The target is ArsD, the trans-acting repressor of an arsenical resistance operon from Eubacterium, and the binder is a nanobody.

Target sequence: MKHKNQITIFAPIGAVKETPEALQIAVTIHALKGAGVNIRLVNFTDSPQDYSENIAVEEVLLRDGPDVFPLTIVDGEVFQKKEYPHYGELLAWSAGVPQVL

Starting nanobody: QVQLQESGGGLVQAGGSLRLTCALSERNPIILPMGWFRQPPGKEREFVASLFSIDGTTHYTDSVKGRFTISRDNAENTLYLQMNSLKTEDTAVYYCAALILRGRSPGDFKTYWGQGTQVTVSS

Predicted structure:
Amino acid sequence: MKHKNQITIFAPIGAVKETPEALQIAVTIHALKGAGVNIRLVNFTDSPQDYSENIAVEEVLLRDGPDVFPLTIVDGEVFQKKEYPHYGELLAWSAGVPQVL
Amino acid sequence: QVQLQESGGGLVQAGGSLRLTCALSERNPIILPMGWFRQPPGKEREFVASLFSIDGTTHYTDSVKGRFTISRDNAENTLYLQMNSLKTEDTAVYYCAALILRGRSPGDFKTYWGQGTQVTVSS
Repeated sequence: MKHKNQITIFAPIGAVKETPEALQIAVTIHALKGAGVNIRLVNFTDSPQDYSENIAVEEVLLRDGPDVFPLTIVDGEVFQKKEYPHYGELLAWSAGVPQVL
Repeated sequence: QVQLQESGGGLVQAGGSLRLTCALSERNPIILPMGWFRQPPGKEREFVASLFSIDGTTHYTDSVKGRFTISRDNAENTLYLQMNSLKTEDTAVYYCAALILRGRSPGDFKTYWGQGTQVTVSS
């Protein structure tokens, strides 16, 4: 199955790149890109305009506040809030496996 | 502390227009996104429109595209919702919301809500 779904992970707005959590997701994303997954991690300080690209991101941010981050969007839909996904979840979502909940 | 105050609601006939205003009480707030939600009678609060302060990007729910316009007056810290071609389905309490910086860290934003303004569209 091809990895066609685009996955975007939004870091918390105040996140810094050197925390253990940030380093771990960066390693995970690197491995997934090597596997052909269409995936990117965005950080607010590097690219704040990326946080405005998707209506679903704006809605949850306004409704629920910044505690929704980390936020994972797959093809414009919210797939996970508050936690970085694990490797297996991201791989499955990239292949079009439906989110159970 | 910070208050959002909606105004401009009321009773209007279908096909008419209203302009909602949301005034923020704090001088010079640092705001990230702001927007409008609505709660139709007997239904859950739903998203209407948003505006992202950094680049001015706007989003609209499908049912209002082409009819509603969100805008901001930066000098007066005021958010607007221009509502044209109103339909009975637009009847709801309209709430403004804004994500406002409440600390020294860049991630210390909090969502603030207004108390709502009633819009009633009669046929």

The site is a largely helical stretch of ArsD from Pro48 to Pro66, with loop residues such as Phe44 nearby. The nanobody's CDR2 loop meets the end around target Ser52, while CDR1, CDR3 and the framework gather around target Leu61, Leu62 and Arg63.

Numbering runs sequentially along each chain rather than following an antibody scheme. All structures and binding effects here are computed, not measured. Each variant is compared with its parent, the best design so far.

## Variant 1

S50L, in CDR2, sends computed binding sharply down. The parent's Ser50 only grazes target Glu58 and Leu62, yet with leucine no reliable complex emerges. There is probably too little room for the larger side chain.

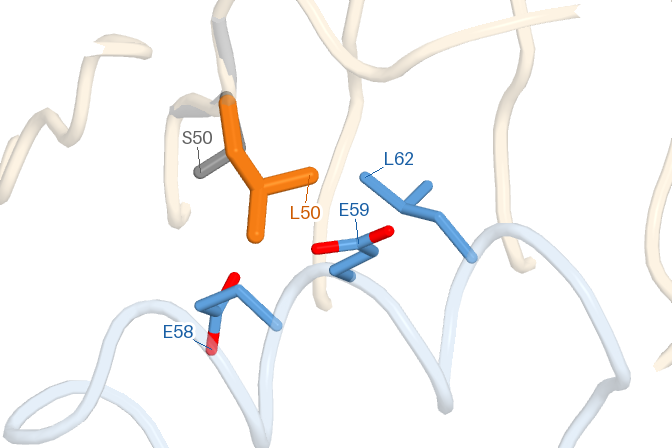
S50L overlaid on the parent's pose near target Glu58 and Leu62, with the old side chain gray, the new orange and target residues blue. Each close-up shows one of several predicted models, with close polar atoms joined by dashes; some don't hold up in repeat predictions, and the text doesn't count them.

## Variant 2

Combining S50L with G107P, F109H and T111V in CDR3 is predicted to bind far more weakly. The pose is again uncertain. Valine cannot reproduce a side-chain hydrogen bond from binder Thr111 to target Leu62's backbone, but S50L alone could explain the result.

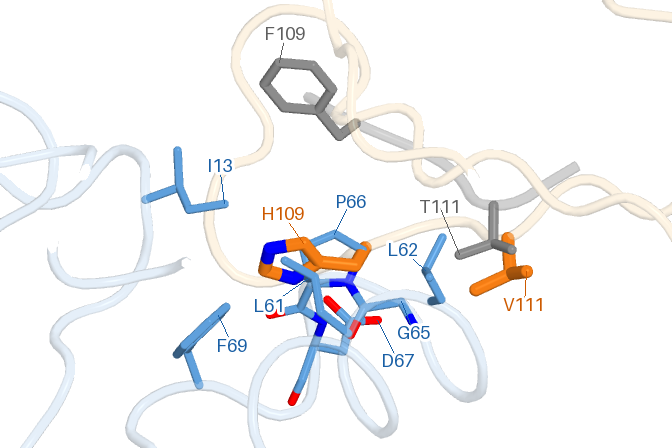
T111V and F109H overlaid on the parent's pose near target Ile13, Leu62 and Pro66.

## Variant 3

With F52T and H59E in CDR2 and L99I and G107H in CDR3, computed binding drops steeply. No dependable pose remains. In the parent, Phe52 lies against target Pro48, Tyr51, Ser52 and Glu58. Threonine offers much less surface, and the binder's new Glu59 may repel target Glu58.

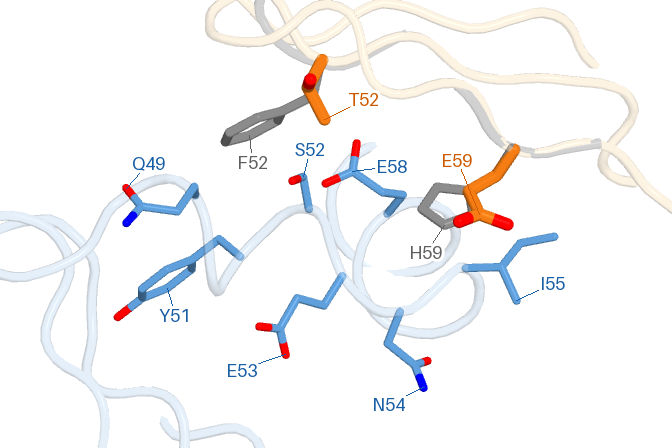
H59E and F52T overlaid on the parent's pose near target Tyr51, Ser52 and Glu58.

## Variant 4

F52L and T57Y in CDR2, plus A98I and F109Y in CDR3, give much weaker predicted binding. Binder position 52 loses its ring while the other three grow. Without a trustworthy pose, lost packing and crowding cannot be told apart.

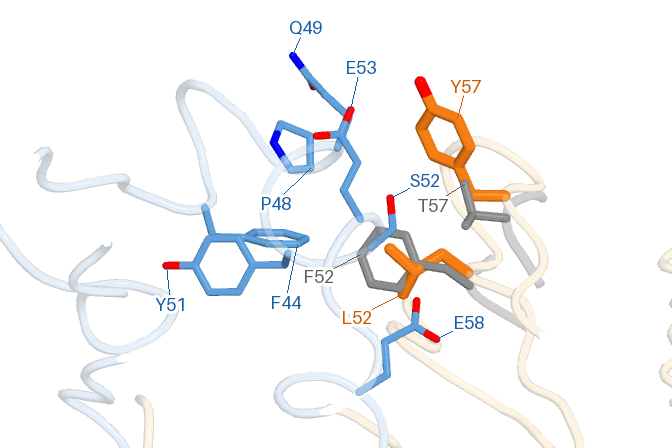
F52L and T57Y with target Pro48, Tyr51 and Ser52.

## Variant 5

P33H in CDR1 joins S50K, F52S and H59E, and computed binding falls a long way. The complex is unresolved. Histidine replaces a compact proline that rested on target Leu61 and Leu62, while lysine may crowd binder position 50.

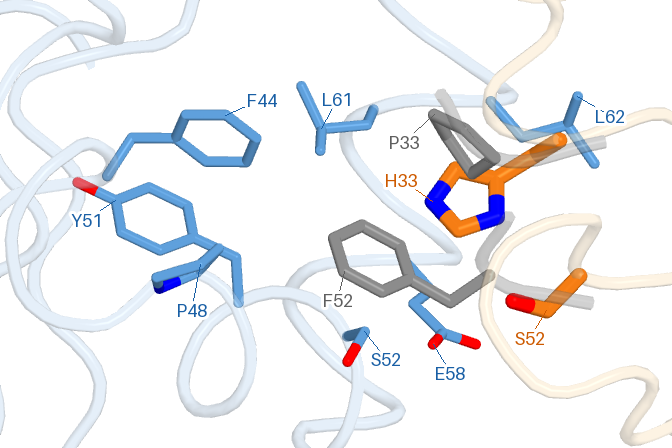
F52S and P33H with target Tyr51, Leu61 and Leu62.

## Variant 6

The variant with L32Q in CDR1, F52Y, L99A and P106F in CDR3 is predicted to bind much more weakly. No convincing pose appears. The parent's Leu32 and Leu99 cover target Phe44 and Leu61 respectively, and both replacements are less hydrophobic, so tyrosine need not be the cause.

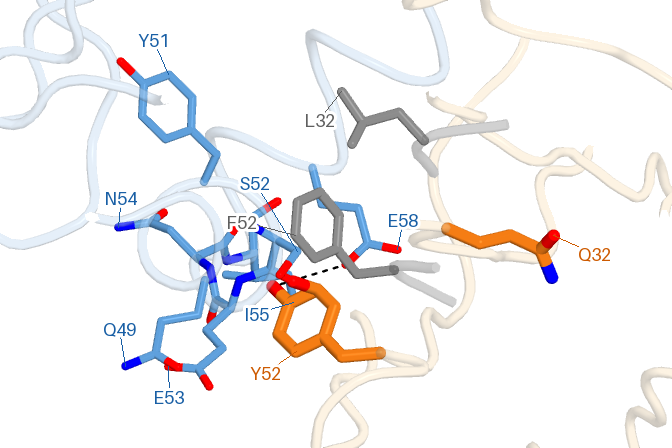
F52Y and L32Q with target Tyr51, Ser52 and Glu58.

## Variant 7

With T111N alone, computed binding goes up. Binder Thr111 hydrogen-bonds to the backbone of target Leu62, whereas asparagine bonds to the backbones of both Leu62 and Arg63 and touches Gly65. Its longer amide probably suits the exposed backbone at this helix end. This variant becomes the parent.

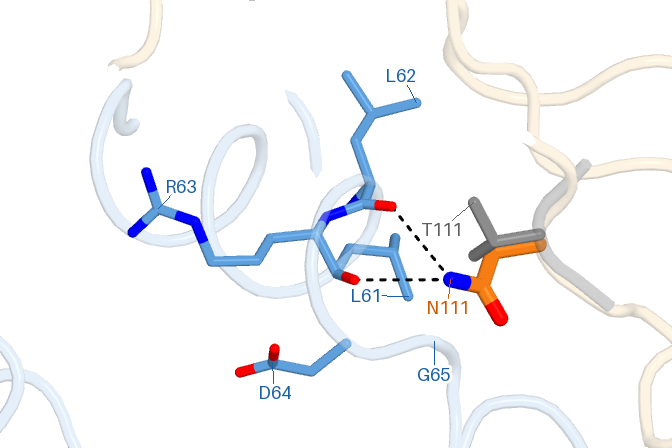
T111N with target Leu62, Arg63 and Gly65.

## Variant 8

F52M, D55I in CDR2 and N111S together send computed binding far down. The pose becomes unreliable. Isoleucine cannot keep binder Asp55's hydrogen bond to target Ser52, serine may be too short to replace Asn111, and the Phe52 ring is gone too.

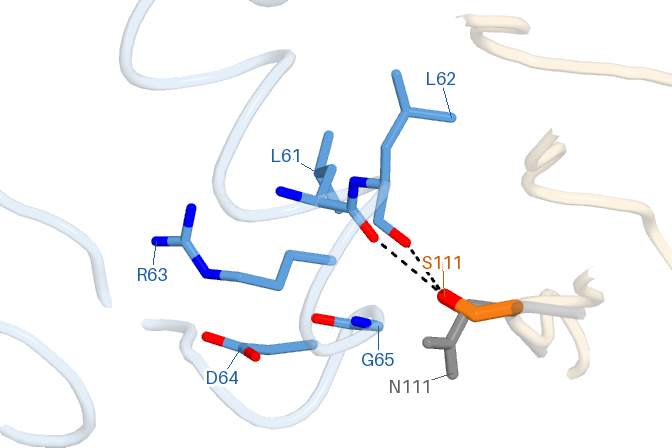
N111S with target Leu62, Arg63 and Gly65.

## Variant 9

The variant carrying D55N, L99V and F109Y is predicted to bind more tightly. Binder Asn55 keeps the hydrogen bond to target Ser52 while shedding a negative charge, which may help beside an acidic surface. Val99 reaches target Leu62 as well as Leu61, and Tyr109 settles against target Ile13, which phenylalanine only brushed. None is tested alone, and all three are carried forward.

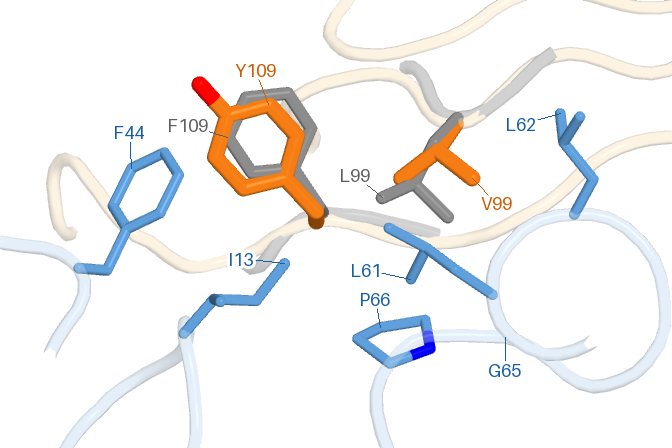
L99V and F109Y with target Ile13, Leu61 and Leu62.

## Variant 10

P33T arrives with S53W and T57K in CDR2 and S105A in CDR3, and computed binding rises. Binder Thr33 preserves proline's contacts with target Leu61 and Leu62 and adds a hydrogen bond to Glu58, a plausible but unisolated source of the gain. Binder Lys57 lies against target Ser52 as threonine did, while Trp53 and Ala105 make no lasting contact. All four enter the new parent.

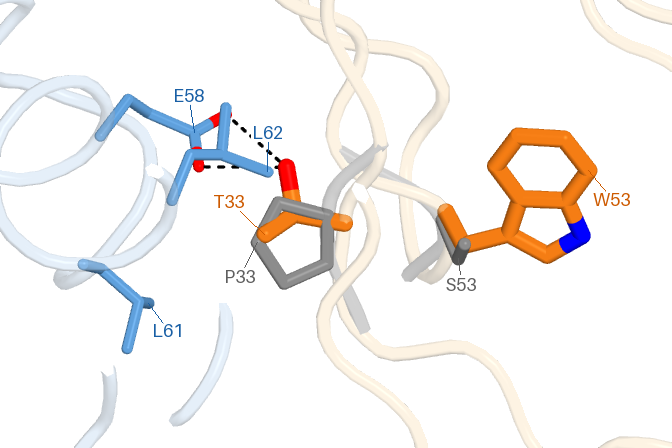
P33T and S53W with target Glu58, Leu61 and Leu62.

## Variant 11

M34V in CDR1, L51V in CDR2, F52L and Y109D lower computed binding. Binder Leu52 retains target Ser52 but loses Pro48, Tyr51 and Glu58, and Asn55's hydrogen bond disappears. Binder Asp109 touches target Pro66 instead of Ile13 and Phe44. Losing two aromatic rings probably leaves these nonpolar surfaces poorly covered.

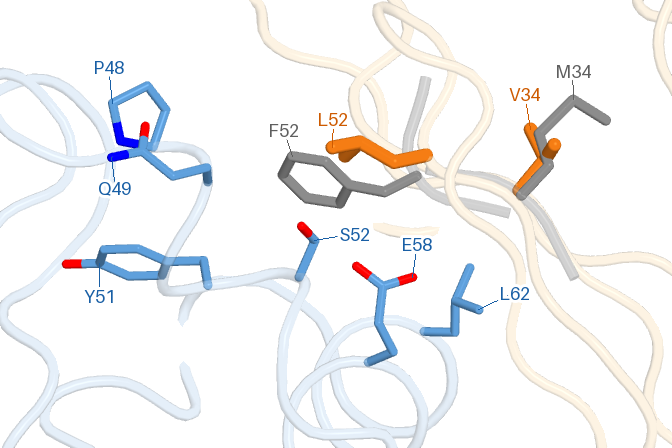
F52L and M34V with target Pro48, Ser52 and Leu62.

## Variant 12

With L32M, S50L, F52R and A97M in CDR3, predicted binding is far weaker. No credible pose is found. S50L has already had this effect alone, so little can be learned about its companions.

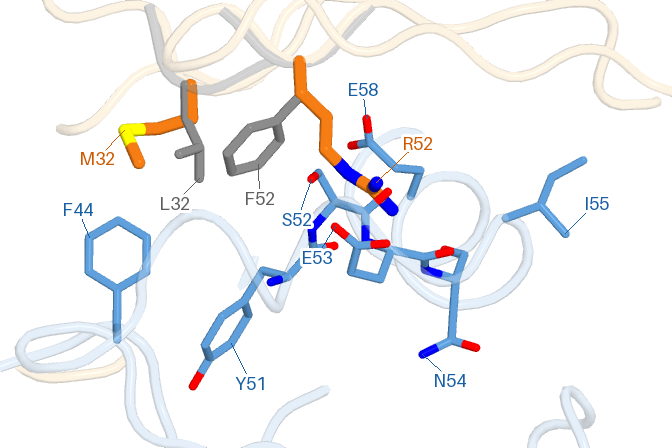
F52R and L32M overlaid on the parent's pose near target Phe44, Tyr51 and Glu58.

## Variant 13

Computed binding goes down sharply with F52L and I54N in CDR2 plus V99Y and K110E in CDR3. Binder Leu52 again holds only target Ser52, and Asn54 gives up isoleucine's contact with target Pro48. The hydrogen bond from binder Asn55 is lost, and Tyr99 leaves target Leu62. A new bond between binder His59 and target Glu58 evidently does not compensate.

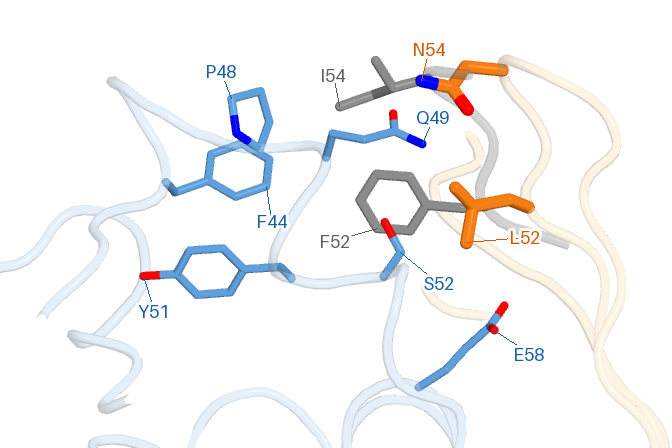
F52L and I54N with target Pro48, Gln49 and Ser52.

## Variant 14

L51Y and N55S in CDR2, with A97L and A98S in CDR3, bring a large fall in computed binding. Binder Ser55 seems too short to keep the hydrogen bond to target Ser52, and Phe52 slips off target Pro48. Contacts at the other mutated positions change little, so they do not explain the size of the drop.

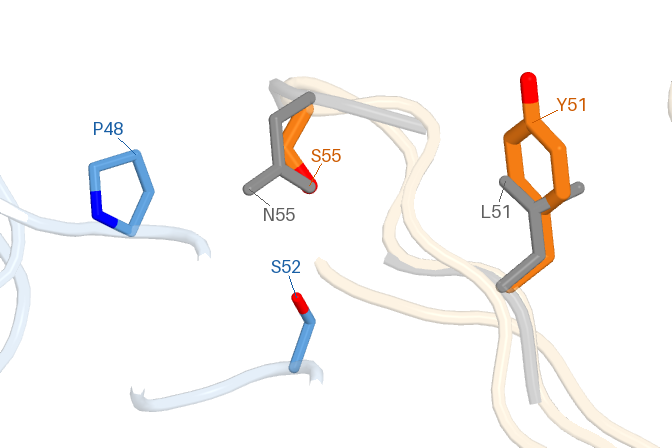
N55S and L51Y near target Pro48 and Ser52, with the parent overlaid on the new pose.

## Variant 15

On its own, V99Y is predicted to bind more weakly. Tyrosine keeps target Leu61 and reaches Gly65 and Pro66, but abandons Leu62. Binder Thr33, Phe52 and Ile54 also lose contacts, suggesting that the bulky ring shifts the whole nanobody.

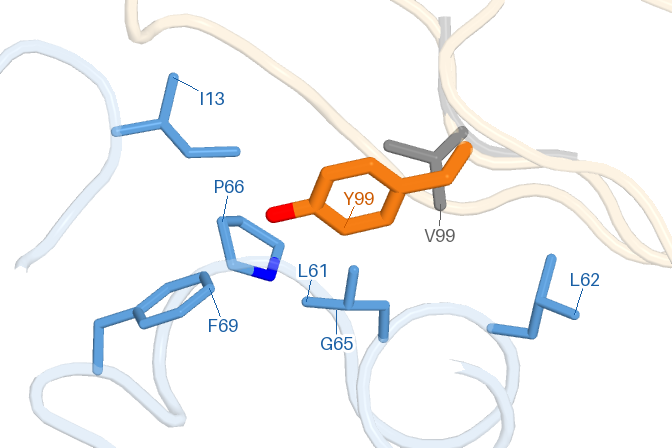
V99Y with target Leu61, Leu62, Gly65 and Pro66.

## Variant 16

For L51W, A97G and N111Y, computed binding goes down. Binder Tyr111 lies along target Asp64, Gly65 and Pro66 but forfeits asparagine's backbone hydrogen bonds. Binder Gly97 and Val99 both loosen from target Leu62, so polar and nonpolar losses may each contribute.

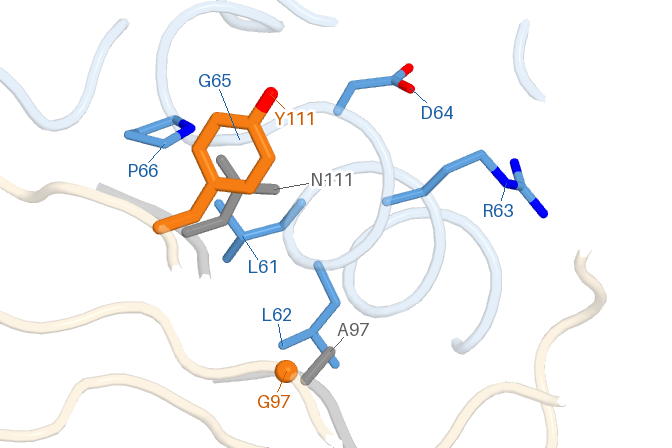
N111Y and A97G with target Leu62, Arg63 and Gly65.

## What the target wants

The best design is variant 10, predicted to bind far more tightly than the starting nanobody. It carries P33T, S53W, D55N, T57K, L99V, S105A, F109Y and T111N.

Final nanobody: QVQLQESGGGLVQAGGSLRLTCALSERNPIILTMGWFRQPPGKEREFVASLFWINGKTHYTDSVKGRFTISRDNAENTLYLQMNSLKTEDTAVYYCAAVILRGRAPGDYKNYWGQGTQVTVSS

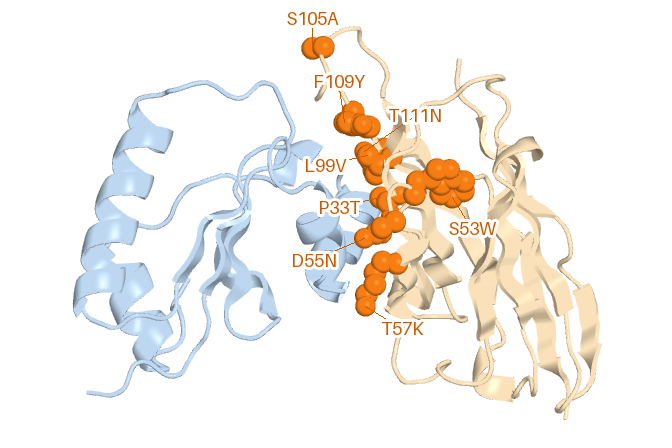
The final complex, with the target pale blue, the binder pale orange and side chains that differ from the start as orange spheres.

The predictions favor compact binder side chains around target Leu61 and Leu62: Thr33, Ala97 and Val99. Aromatic rings suit the flanks, with binder Phe52 over target Pro48 and Tyr51, and Tyr109 against target Ile13 and Phe44. Every variant replacing Phe52 fares worse, although each has other mutations. Framework Phe37, Phe47 and Trp113 also cover the helix but are never varied.

They also favor well-placed hydrogen bonds: binder Asn111 to the backbone of target Leu62 and Arg63, Thr33 to target Glu58, and Asn55 and His59 to target Ser52. The clearest things to avoid are leucine at binder position 50 and tyrosine at 99, each of which lowers computed binding alone. More tentatively, avoid trading these hydrogen bonds for bulk or stripping nonpolar cover from target Pro48.